A nanobody against a TrmB N-terminal domain

The target is a transcription regulator TrmB N-terminal domain-containing protein from Desulfoluna.

Target: MHMDQKIFTLGLPTETVSCYLLLTGLADQDLPLTRRGVEPLWAGDAAGFHAALGELERRGVIAIPEEADAPLRLLPPEMWRD

Starting nanobody, numbered sequentially from its first residue: EVQLVESGGGLVQAGGSLRLFCAASGFTSGILLNAWLRQAPGKRREWVALIYGTGRTYYADSVKDRFTISRDNAKNTVSLQMNSLKPEDTAIYFCARLTLDNGLLWGQGTQVTVSS

Predicted structure:
Amino acid sequence: MHMDQKIFTLGLPTETVSCYLLLTGLADQDLPLTRRGVEPLWAGDAAGFHAALGELERRGVIAIPEEADAPLRLLPPEMWRD
Amino acid sequence: EVQLVESGGGLVQAGGSLRLFCAASGFTSGILLNAWLRQAPGKRREWVALIYGTGRTYYADSVKDRFTISRDNAKNTVSLQMNSLKPEDTAIYFCARLTLDNGLLWGQGTQVTVSS
Repeated sequence: MHMDQKIFTLGLPTETVSCYLLLTGLADQDLPLTRRGVEPLWAGDAAGFHAALGELERRGVIAIPEEADAPLRLLPPEMWRD
Repeated sequence: EVQLVESGGGLVQAGGSLRLFCAASGFTSGILLNAWLRQAPGKRREWVALIYGTGRTYYADSVKDRFTISRDNAKNTVSLQMNSLKPEDTAIYFCARLTLDNGLLWGQGTQVTVSS
């Protein structure tokens, strides 16, 4: 179980929340969370995808590895920032 | 082209019920989640209810125990049963679907108006 409803309390744009739900949907099926694997499923352009990931990282929701082929990590809610 | 189409919206008195439906055209595989969102006048669109491919469900606190999301894979439909409706539930309701084939898609929305 990777989804946490606290995501809805952070005041994030709907597009950024959608990115979180995309990641948790994949994680729930044990699918890889690499940026290259996830980006094709994103509804918008690449700039929007990277902006949404950046916002999630700034709020402590995810950790983005330096290697593009390494999986993103979903962080526990106690690490999330307002 | 895959399209999501909402139906079942309308005008209802406070305390009443409505059932919304979301139908998807075309072939569907690899469903990761289905969802309902809503947008009230002057407010941003918000997530209301989710159902994951595994069957797990999540609800916004404001609708918990009043709304129920369900998925019928044979009919390729998702529904939202809304009970004990309040004027603050007035909004345009959108369905959303995330699949491996098409990514995230939204429908056009259906109006729900709850009168006091």

Every structure and every verdict on binding below was computed; nothing was measured at the bench.

The first round changed two neighbours in CDR1 of the binder, L32H + L33F. In the starting design, L32 lay against G25, L26 and Q29 of the target, and L33 against L21. The model ranked the pair worse than the starting design, which therefore stayed the incumbent. F33 kept the contact with L21, but H32 met G25 and D28, with a hydrogen bond to D28, and no longer touched L26. Nearby, Y52 lost its hydrogen bond to T24. Probably a polar histidine was a poor exchange for a leucine resting partly on a greasy surface.

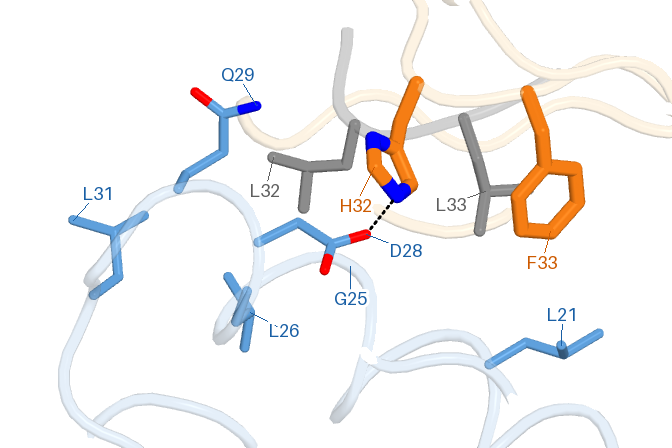
Close-up of L32H and L33F with target residues L21, G25, L26, D28, Q29 and L31; old side chains are gray, new ones orange and the target's residues blue. Each close-up shows one of several predicted models, with close polar atoms joined by dashes; the discussion ignores those that don't recur across predictions.

Next came Y52F + G53R in CDR2. Y52 touched the target's M3, T24, G25 and D28 and hydrogen-bonded to T24, while G53 only grazed Q29. Predicted affinity rose, and the double variant became the incumbent. The pose shifted: F52 now sat among M1, M3 and L21, while R53 did no more at Q29 than the glycine had. L32 reached L22 and Y58 reached F8, though L50 lost L21. A plausible reason is that phenylalanine, lacking tyrosine's hydroxyl, suits those hydrophobic neighbours. The two substitutions were not separated, so the credit is shared.

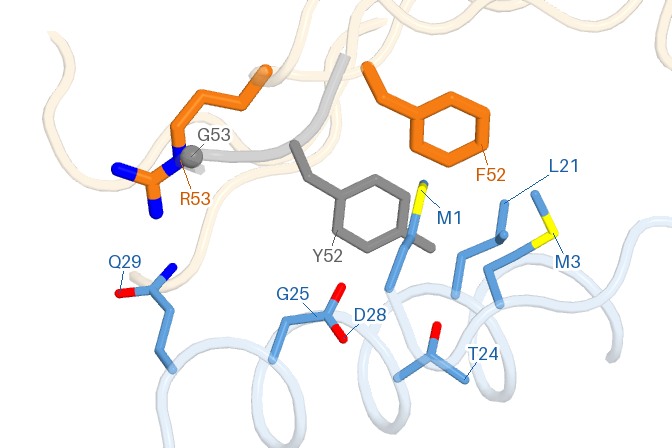
Close-up of Y52F and G53R with target residues M1, M3, L21, T24, G25, D28 and Q29.

The following round combined R56E in CDR2 with L98F in CDR3. In the incumbent, R56 lay against M1 and hydrogen-bonded to Q5 of the target, and L98 rested on L21 and L22. The variant was far less likely to bind, by the model, and was dropped. No reliable placement on the target came out of the prediction, so there are no new contacts to read. One suspect is the reversed charge at position 56, since the arginine had paired with the target's acidic D28 in the starting design. The round itself cannot divide the blame.

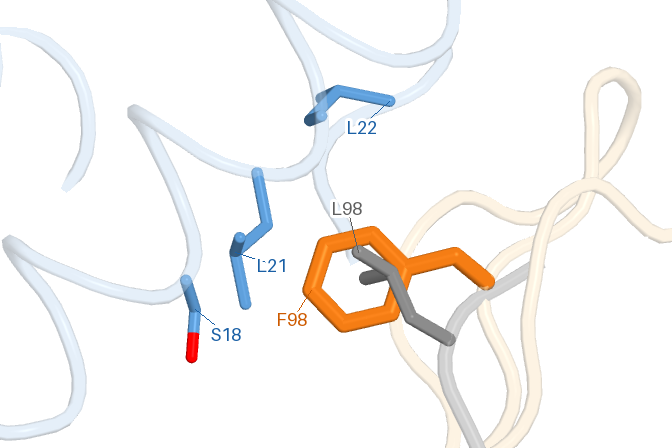
Close-up of L98F with target residues S18, L21 and L22.

R53G + D101S returned position 53 to its original glycine and altered a CDR3 residue. R53 had only brushed Q29, and D101 had no lasting contact with the target. Even so, the pair was predicted to be strongly damaging, and the incumbent held. Neither new residue touched the target. L32 exchanged L22 for Q29, L50 regained L21, and L37 lost T14. These modest rearrangements do not account for so large a drop.

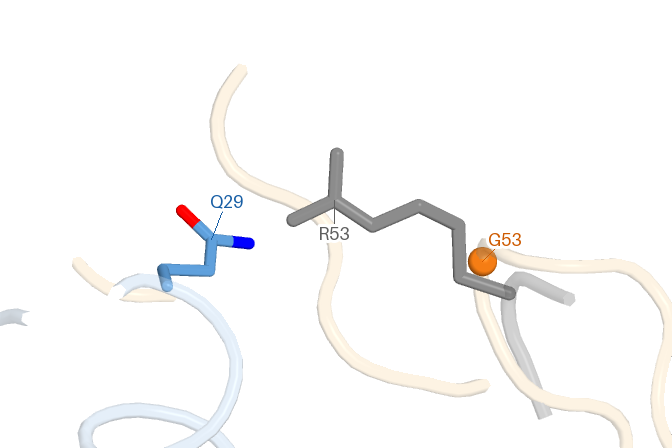
Close-up of R53G with target residue Q29.

Another round joined three substitutions, R56E + L98F + D101S. The residues being replaced were the arginine at M1 and Q5, the leucine at L21 and L22, and the aspartate that touched nothing. Predicted affinity fell sharply against the incumbent, which was kept. Again the model could not settle on how the variant would sit. Loss of the positive charge at position 56 remains a reasonable suspicion, but with three changes at once nothing is isolated.

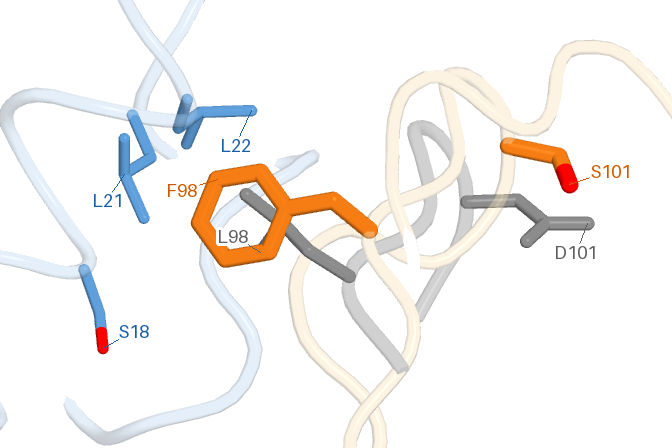
Close-up of L98F and D101S with target residues S18, L21 and L22.

L32M + F52Q + N102M touched all three CDRs. L32 contacted L22 and G25, F52 nestled against M1, M3 and L21, and N102 skimmed L41 and A43. The triple variant ranked far worse, leaving the incumbent in place. M32 kept only G25, Q52 kept only M3, and M102 had no steady contact. The likeliest contributor is glutamine, whose polar amide is a weak substitute for an aromatic ring among hydrophobic side chains, although the other two changes may have added to the loss.

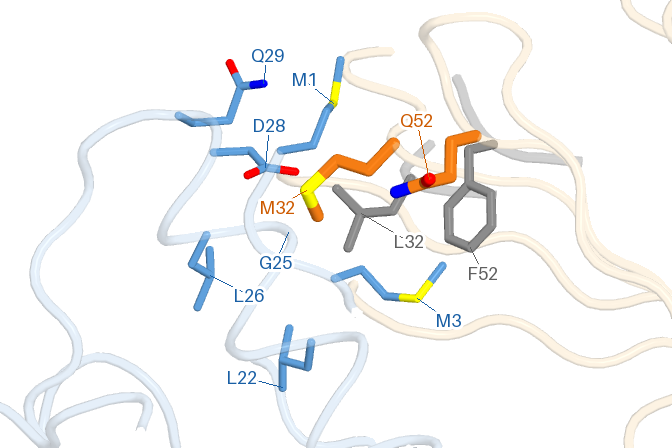
Close-up of L32M and F52Q with target residues M1, M3, L22, G25, L26, D28 and Q29.

In R53Q + L100N, one change fell in CDR2 and the other in CDR3. R53 still made only marginal contact with Q29, whereas L100 rested on the target's L26. This pair was expected to hurt badly, and the incumbent was unchanged. The predicted complex was too uncertain to give contacts for either new residue. Asparagine's polar amide would be a poor match for L26, which may be part of the answer.

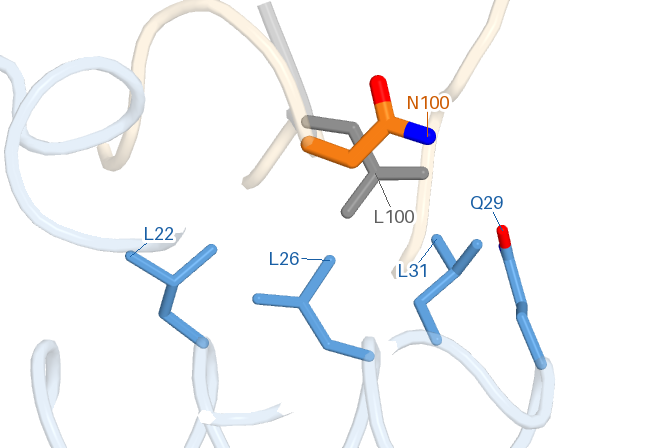
Close-up of L100N with target residues L22, L26, Q29 and L31.

R53A + D101S put a different small residue at position 53 and repeated the serine at 101. The starting point was the same: a glancing touch on Q29 from the arginine and nothing from the aspartate. The model again placed the variant far below the incumbent, so it went no further. A53 and S101 both lacked steady contacts, and the only other recorded loss was L37 against T14. The contacts leave the size of the fall unexplained.

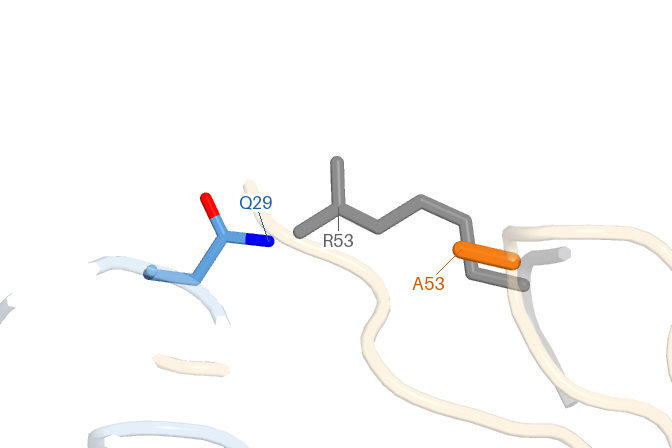
Close-up of R53A with target residue Q29.

With R53Y + L98P, an aromatic ring replaced the arginine near Q29, and a proline replaced the leucine that sat against L21 and L22. The outcome was a large predicted loss, and the incumbent carried on. The variant had no dependable pose. Proline is smaller than leucine and restricts the backbone, so it probably could not fill the same place in CDR3. What Y53 did by itself is unknown.

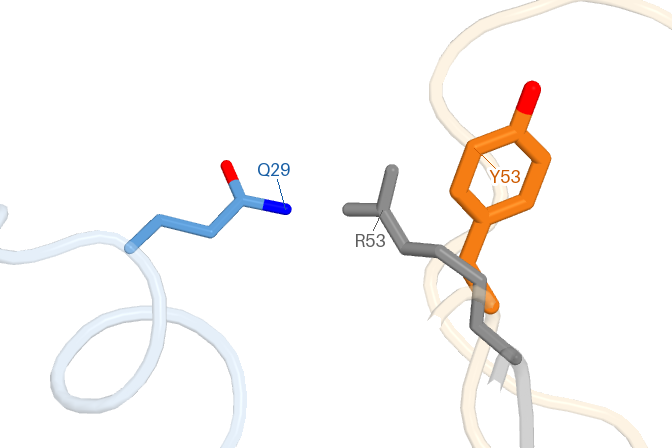
Close-up of R53Y with target residue Q29.

Y58S + L104I changed a CDR2 tyrosine that contacted Q5 and F8 and a CDR3 leucine that lay against S18. By the model, the variant was much less likely to bind than the incumbent, which stayed. With no trustworthy placement, its contacts cannot be listed. Serine is far smaller than tyrosine and has no ring to lay against F8, making Y58S the more obvious suspect, since leucine to isoleucine is a milder change.

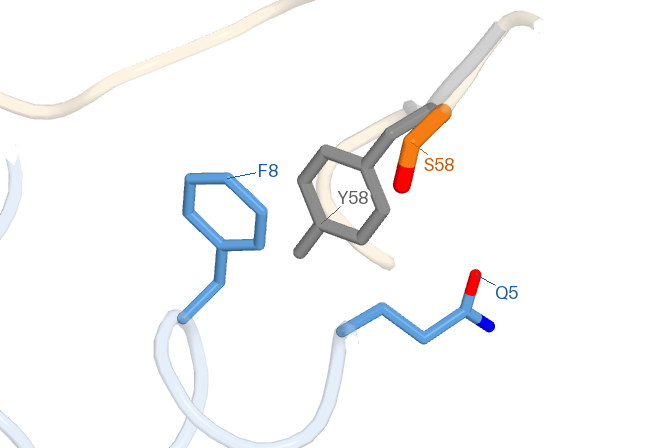
Close-up of Y58S laid onto the earlier design's pose, with target residues Q5 and F8.

S29F + R53G + L98F spanned the three CDRs. S29 had no steady contact, R53 just grazed Q29, and L98 rested on L21 and L22. This time the combination was predicted to be advantageous, and it became the incumbent. F98 kept both leucines and added S18, while F29 and G53 touched nothing steadily. Elsewhere, L32 moved from L22 to L26, L50 regained L21, and the side chain of R44 hydrogen-bonded to the backbone of L12. The larger aromatic ring at 98 may cover more of the target's hydrophobic surface, but the gain belongs to all three changes together.

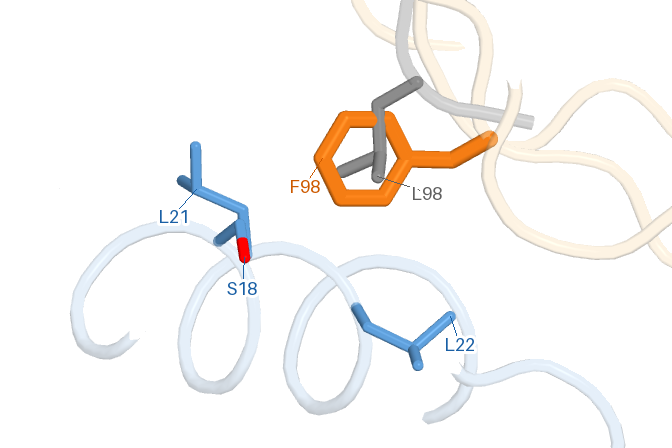
Close-up of L98F with target residues S18, L21 and L22.

T99S + L104S made two CDR3 positions into serines. T99 skimmed L41 of the target. L104 shared a backbone-to-backbone hydrogen bond with L41 and sat against A43. The pair ranked better and was carried forward as the new incumbent. S99 did no more than T99 had, but S104 kept both earlier contacts and added a side-chain hydrogen bond to the backbone of L41. W106 also came to rest on S18. Serine's hydroxyl, which leucine lacks, plausibly explains part of the improvement.

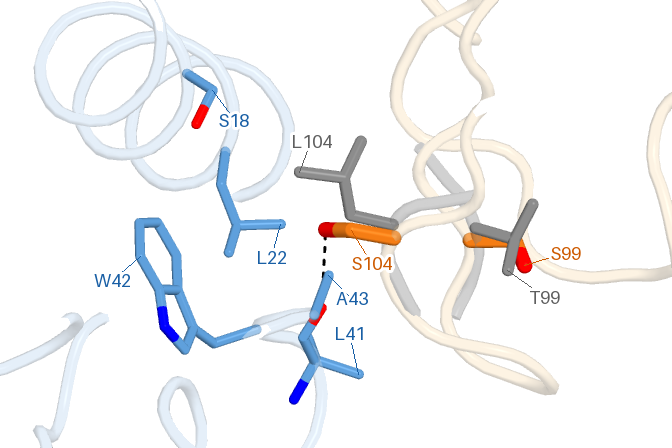
Close-up of L104S and T99S with target residues S18, L22, L41, W42 and A43.

Y58P + G103D returned to the CDR2 tyrosine, now in contact with M3, Q5 and F8, and replaced a CDR3 glycine that grazed L41. The model judged the pair strongly damaging, and the incumbent was retained. The binder's position on the target was left unresolved. Losing the aromatic ring at 58 is a likely cause, though a new negative charge at 103 might also have mattered.

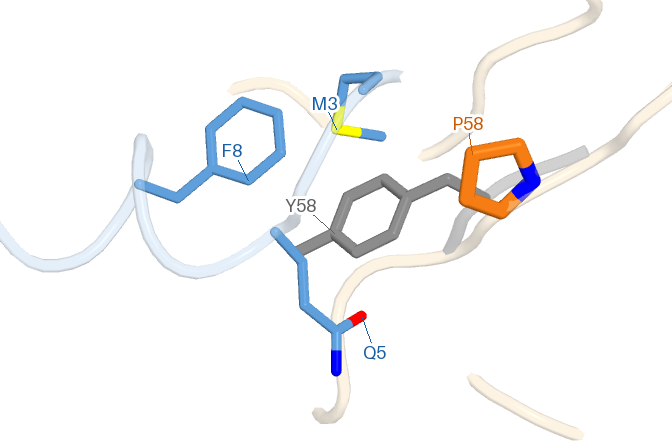
Close-up of Y58P laid onto the earlier design's pose, with target residues M3, Q5 and F8.

S99V + G103F added bulk to CDR3 at two places that had each made only slight contact with L41. Predicted affinity dropped a long way, so the incumbent survived. V99 still grazed L41, and F103 gained a contact with A43. Against that, T54 lost its contact and hydrogen bond with D28, and F52 lost T24. A phenylalanine is much larger than a glycine and may have pushed the binder slightly out of place, at the expense of CDR2.

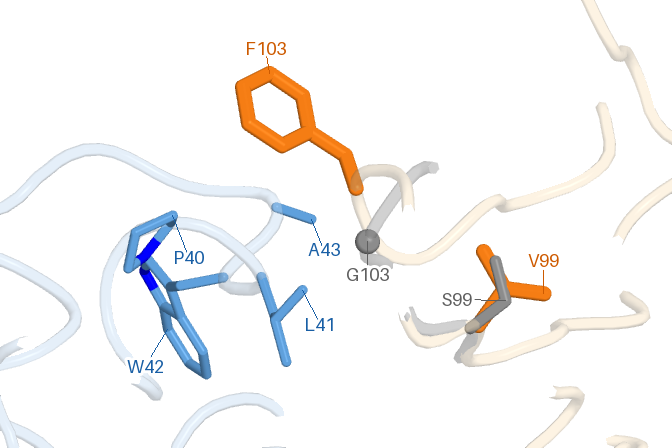
Close-up of G103F and S99V with target residues P40, L41, W42 and A43.

R56K + L100K placed two lysines. R56 contacted and hydrogen-bonded to H2 and formed a salt bridge with D28, and L100 lay against L31. The double variant ranked worse than the incumbent, which was kept. K100 still met L31, but K56 contacted only M1, and T54 lost D28 as well. Lysine preserves the positive charge, so charge alone seems insufficient at 56; the arginine's particular contacts appear to count.

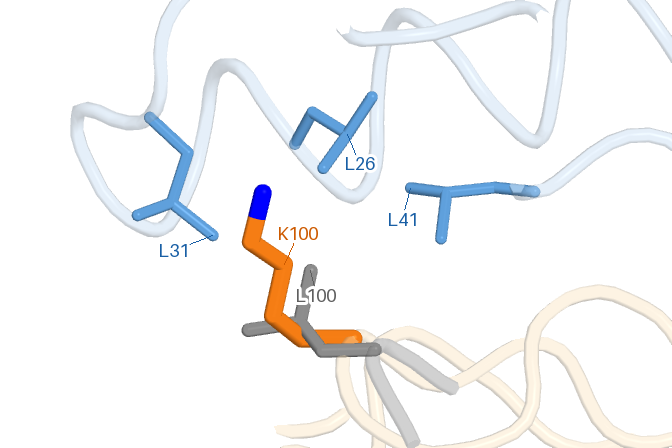
Close-up of L100K with target residues L26, L31 and L41.

L32D + R56P + Y58F altered three contact residues: L32 at G25 and L26, R56 at H2 and D28, and Y58 at M3, Q5 and F8. The result was a steep predicted decline, and the incumbent stood. The model offered no firm arrangement of the complex. Proline cannot supply the positive charge that had faced D28, which is probably one cause. Because Y58F came with two harsher changes, it says little about whether phenylalanine could serve at 58.

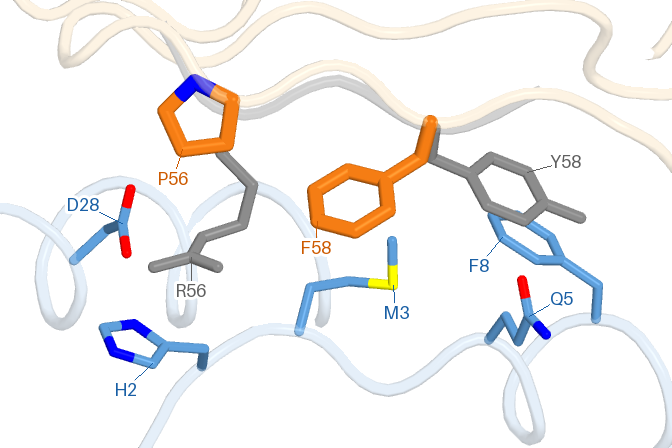
Close-up of Y58F and R56P laid onto the earlier design's pose, with target residues H2, M3, Q5, F8 and D28.

T54N + F98I paired a CDR2 change with one in CDR3. T54 contacted and hydrogen-bonded to D28, and F98 covered S18, L21 and L22. This variant was predicted to bind much more poorly than the incumbent and was set aside. N54 only skimmed M1, I98 kept just L22, and the backbone hydrogen bond from I31 to Q29 disappeared. Isoleucine is smaller than phenylalanine and has no ring, which fits the lost coverage; the missing D28 contacts may have hurt too.

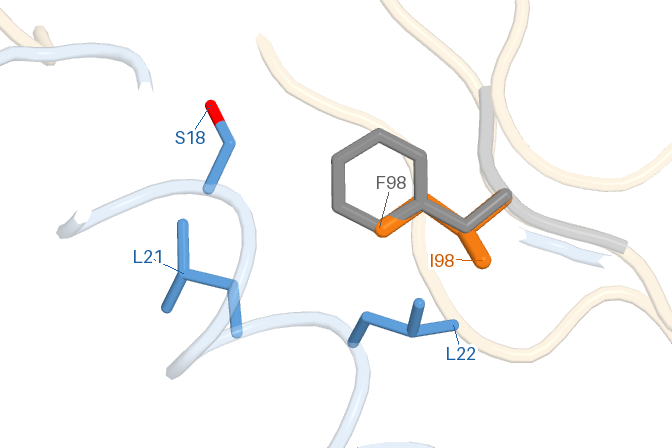
Close-up of F98I with target residues S18, L21 and L22.

F52Y + F98L restored the starting residues at both positions. F52 had touched M3, T24 and G25, and F98 had touched S18, L21 and L22. The model ranked the pair worse, and the incumbent remained. Y52 actually gained contact with D28 and a hydrogen bond to T24, but L98 lost S18, R56 lost H2, and Y58 lost F8. The smaller leucine probably covered less surface, and the extra polar contacts at 52 did not make up the difference.

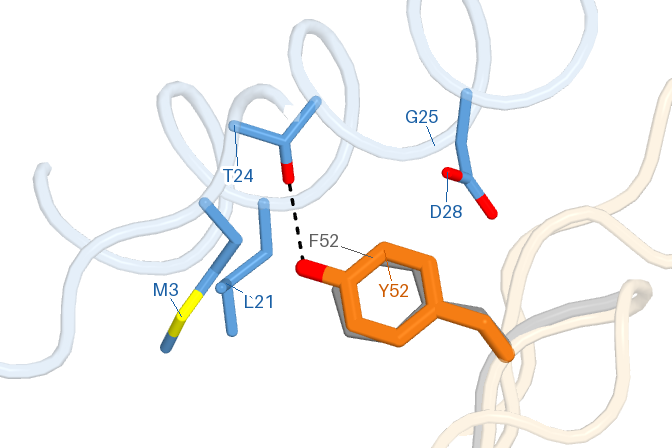
Close-up of F52Y with target residues M3, L21, T24, G25 and D28.

Y58A + N102D + S104L replaced the tyrosine at M3, Q5 and F8, an asparagine with no steady contact, and the serine bonded to L41 and resting on A43. The variant was expected to do far worse than the incumbent, which kept its place. It had no settled pose. Alanine removes nearly all of the tyrosine side chain, a likely contributor, and leucine cannot make serine's side-chain hydrogen bond.

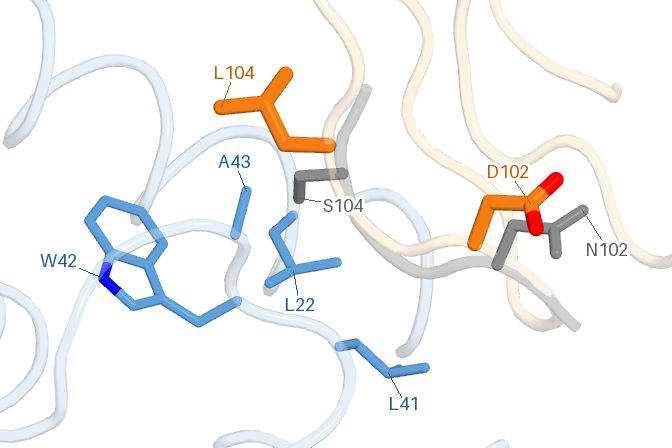
Close-up of S104L and N102D with target residues L22, L41, W42 and A43.

The best design of the run was therefore the one carrying S29F + Y52F + L98F + T99S + L104S relative to the start, with glycine back at position 53. It was predicted to bind far better than the starting nanobody, in a confidently modelled pose.

Best design: EVQLVESGGGLVQAGGSLRLFCAASGFTFGILLNAWLRQAPGKRREWVALIFGTGRTYYADSVKDRFTISRDNAKNTVSLQMNSLKPEDTAIYFCARFSLDNGSLWGQGTQVTVSS

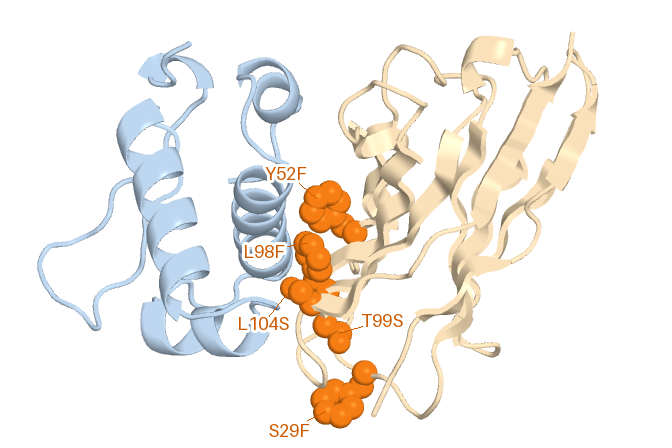
The whole final complex, with the target pale blue, the binder pale orange and the side chains that differ from the start shown as orange spheres.

What the predictions favor against this target is a mostly hydrophobic binder face with a few well-placed polar contacts. At its centre, W47, L33, L50 and F98 cover the target's F8, V17, S18, L21 and L22. Position 98 wants a large hydrophobic side chain: phenylalanine is in the best design, while proline, isoleucine and a return to leucine all came in losing combinations. Phenylalanine also lost there twice, both times beside R56E, so its surroundings matter. Position 52 wants an aromatic residue. Phenylalanine was favored over tyrosine in both comparisons, and glutamine appeared in a large loss, though always with other changes.

Around that centre, R56 answers the acidic D28 and also reaches H2. Glutamate, proline and lysine there all accompanied losses, so arginine is the safest choice. T54 also bonds to D28 and is best kept. Y58 should stay a tyrosine against M3, Q5 and F8: serine, proline and alanine each came with large losses, and phenylalanine was never tested fairly. L32 favors a hydrophobic residue beside G25 and L26, since histidine, methionine and aspartate all came in losing variants. L100 is best left as leucine near L31. At 104, a small polar serine can bond to the backbone of L41.

Things to avoid, with the doubt that shared rounds impose, are an acid at 56, loss of the ring at 58, and bulk or charge at G103. D101S appeared only in large losses although D101 touches nothing, so it is better left alone for reasons the contacts do not reveal. Position 53 teaches little: glycine and arginine each appeared in both better and worse designs, with hardly any contact to explain it.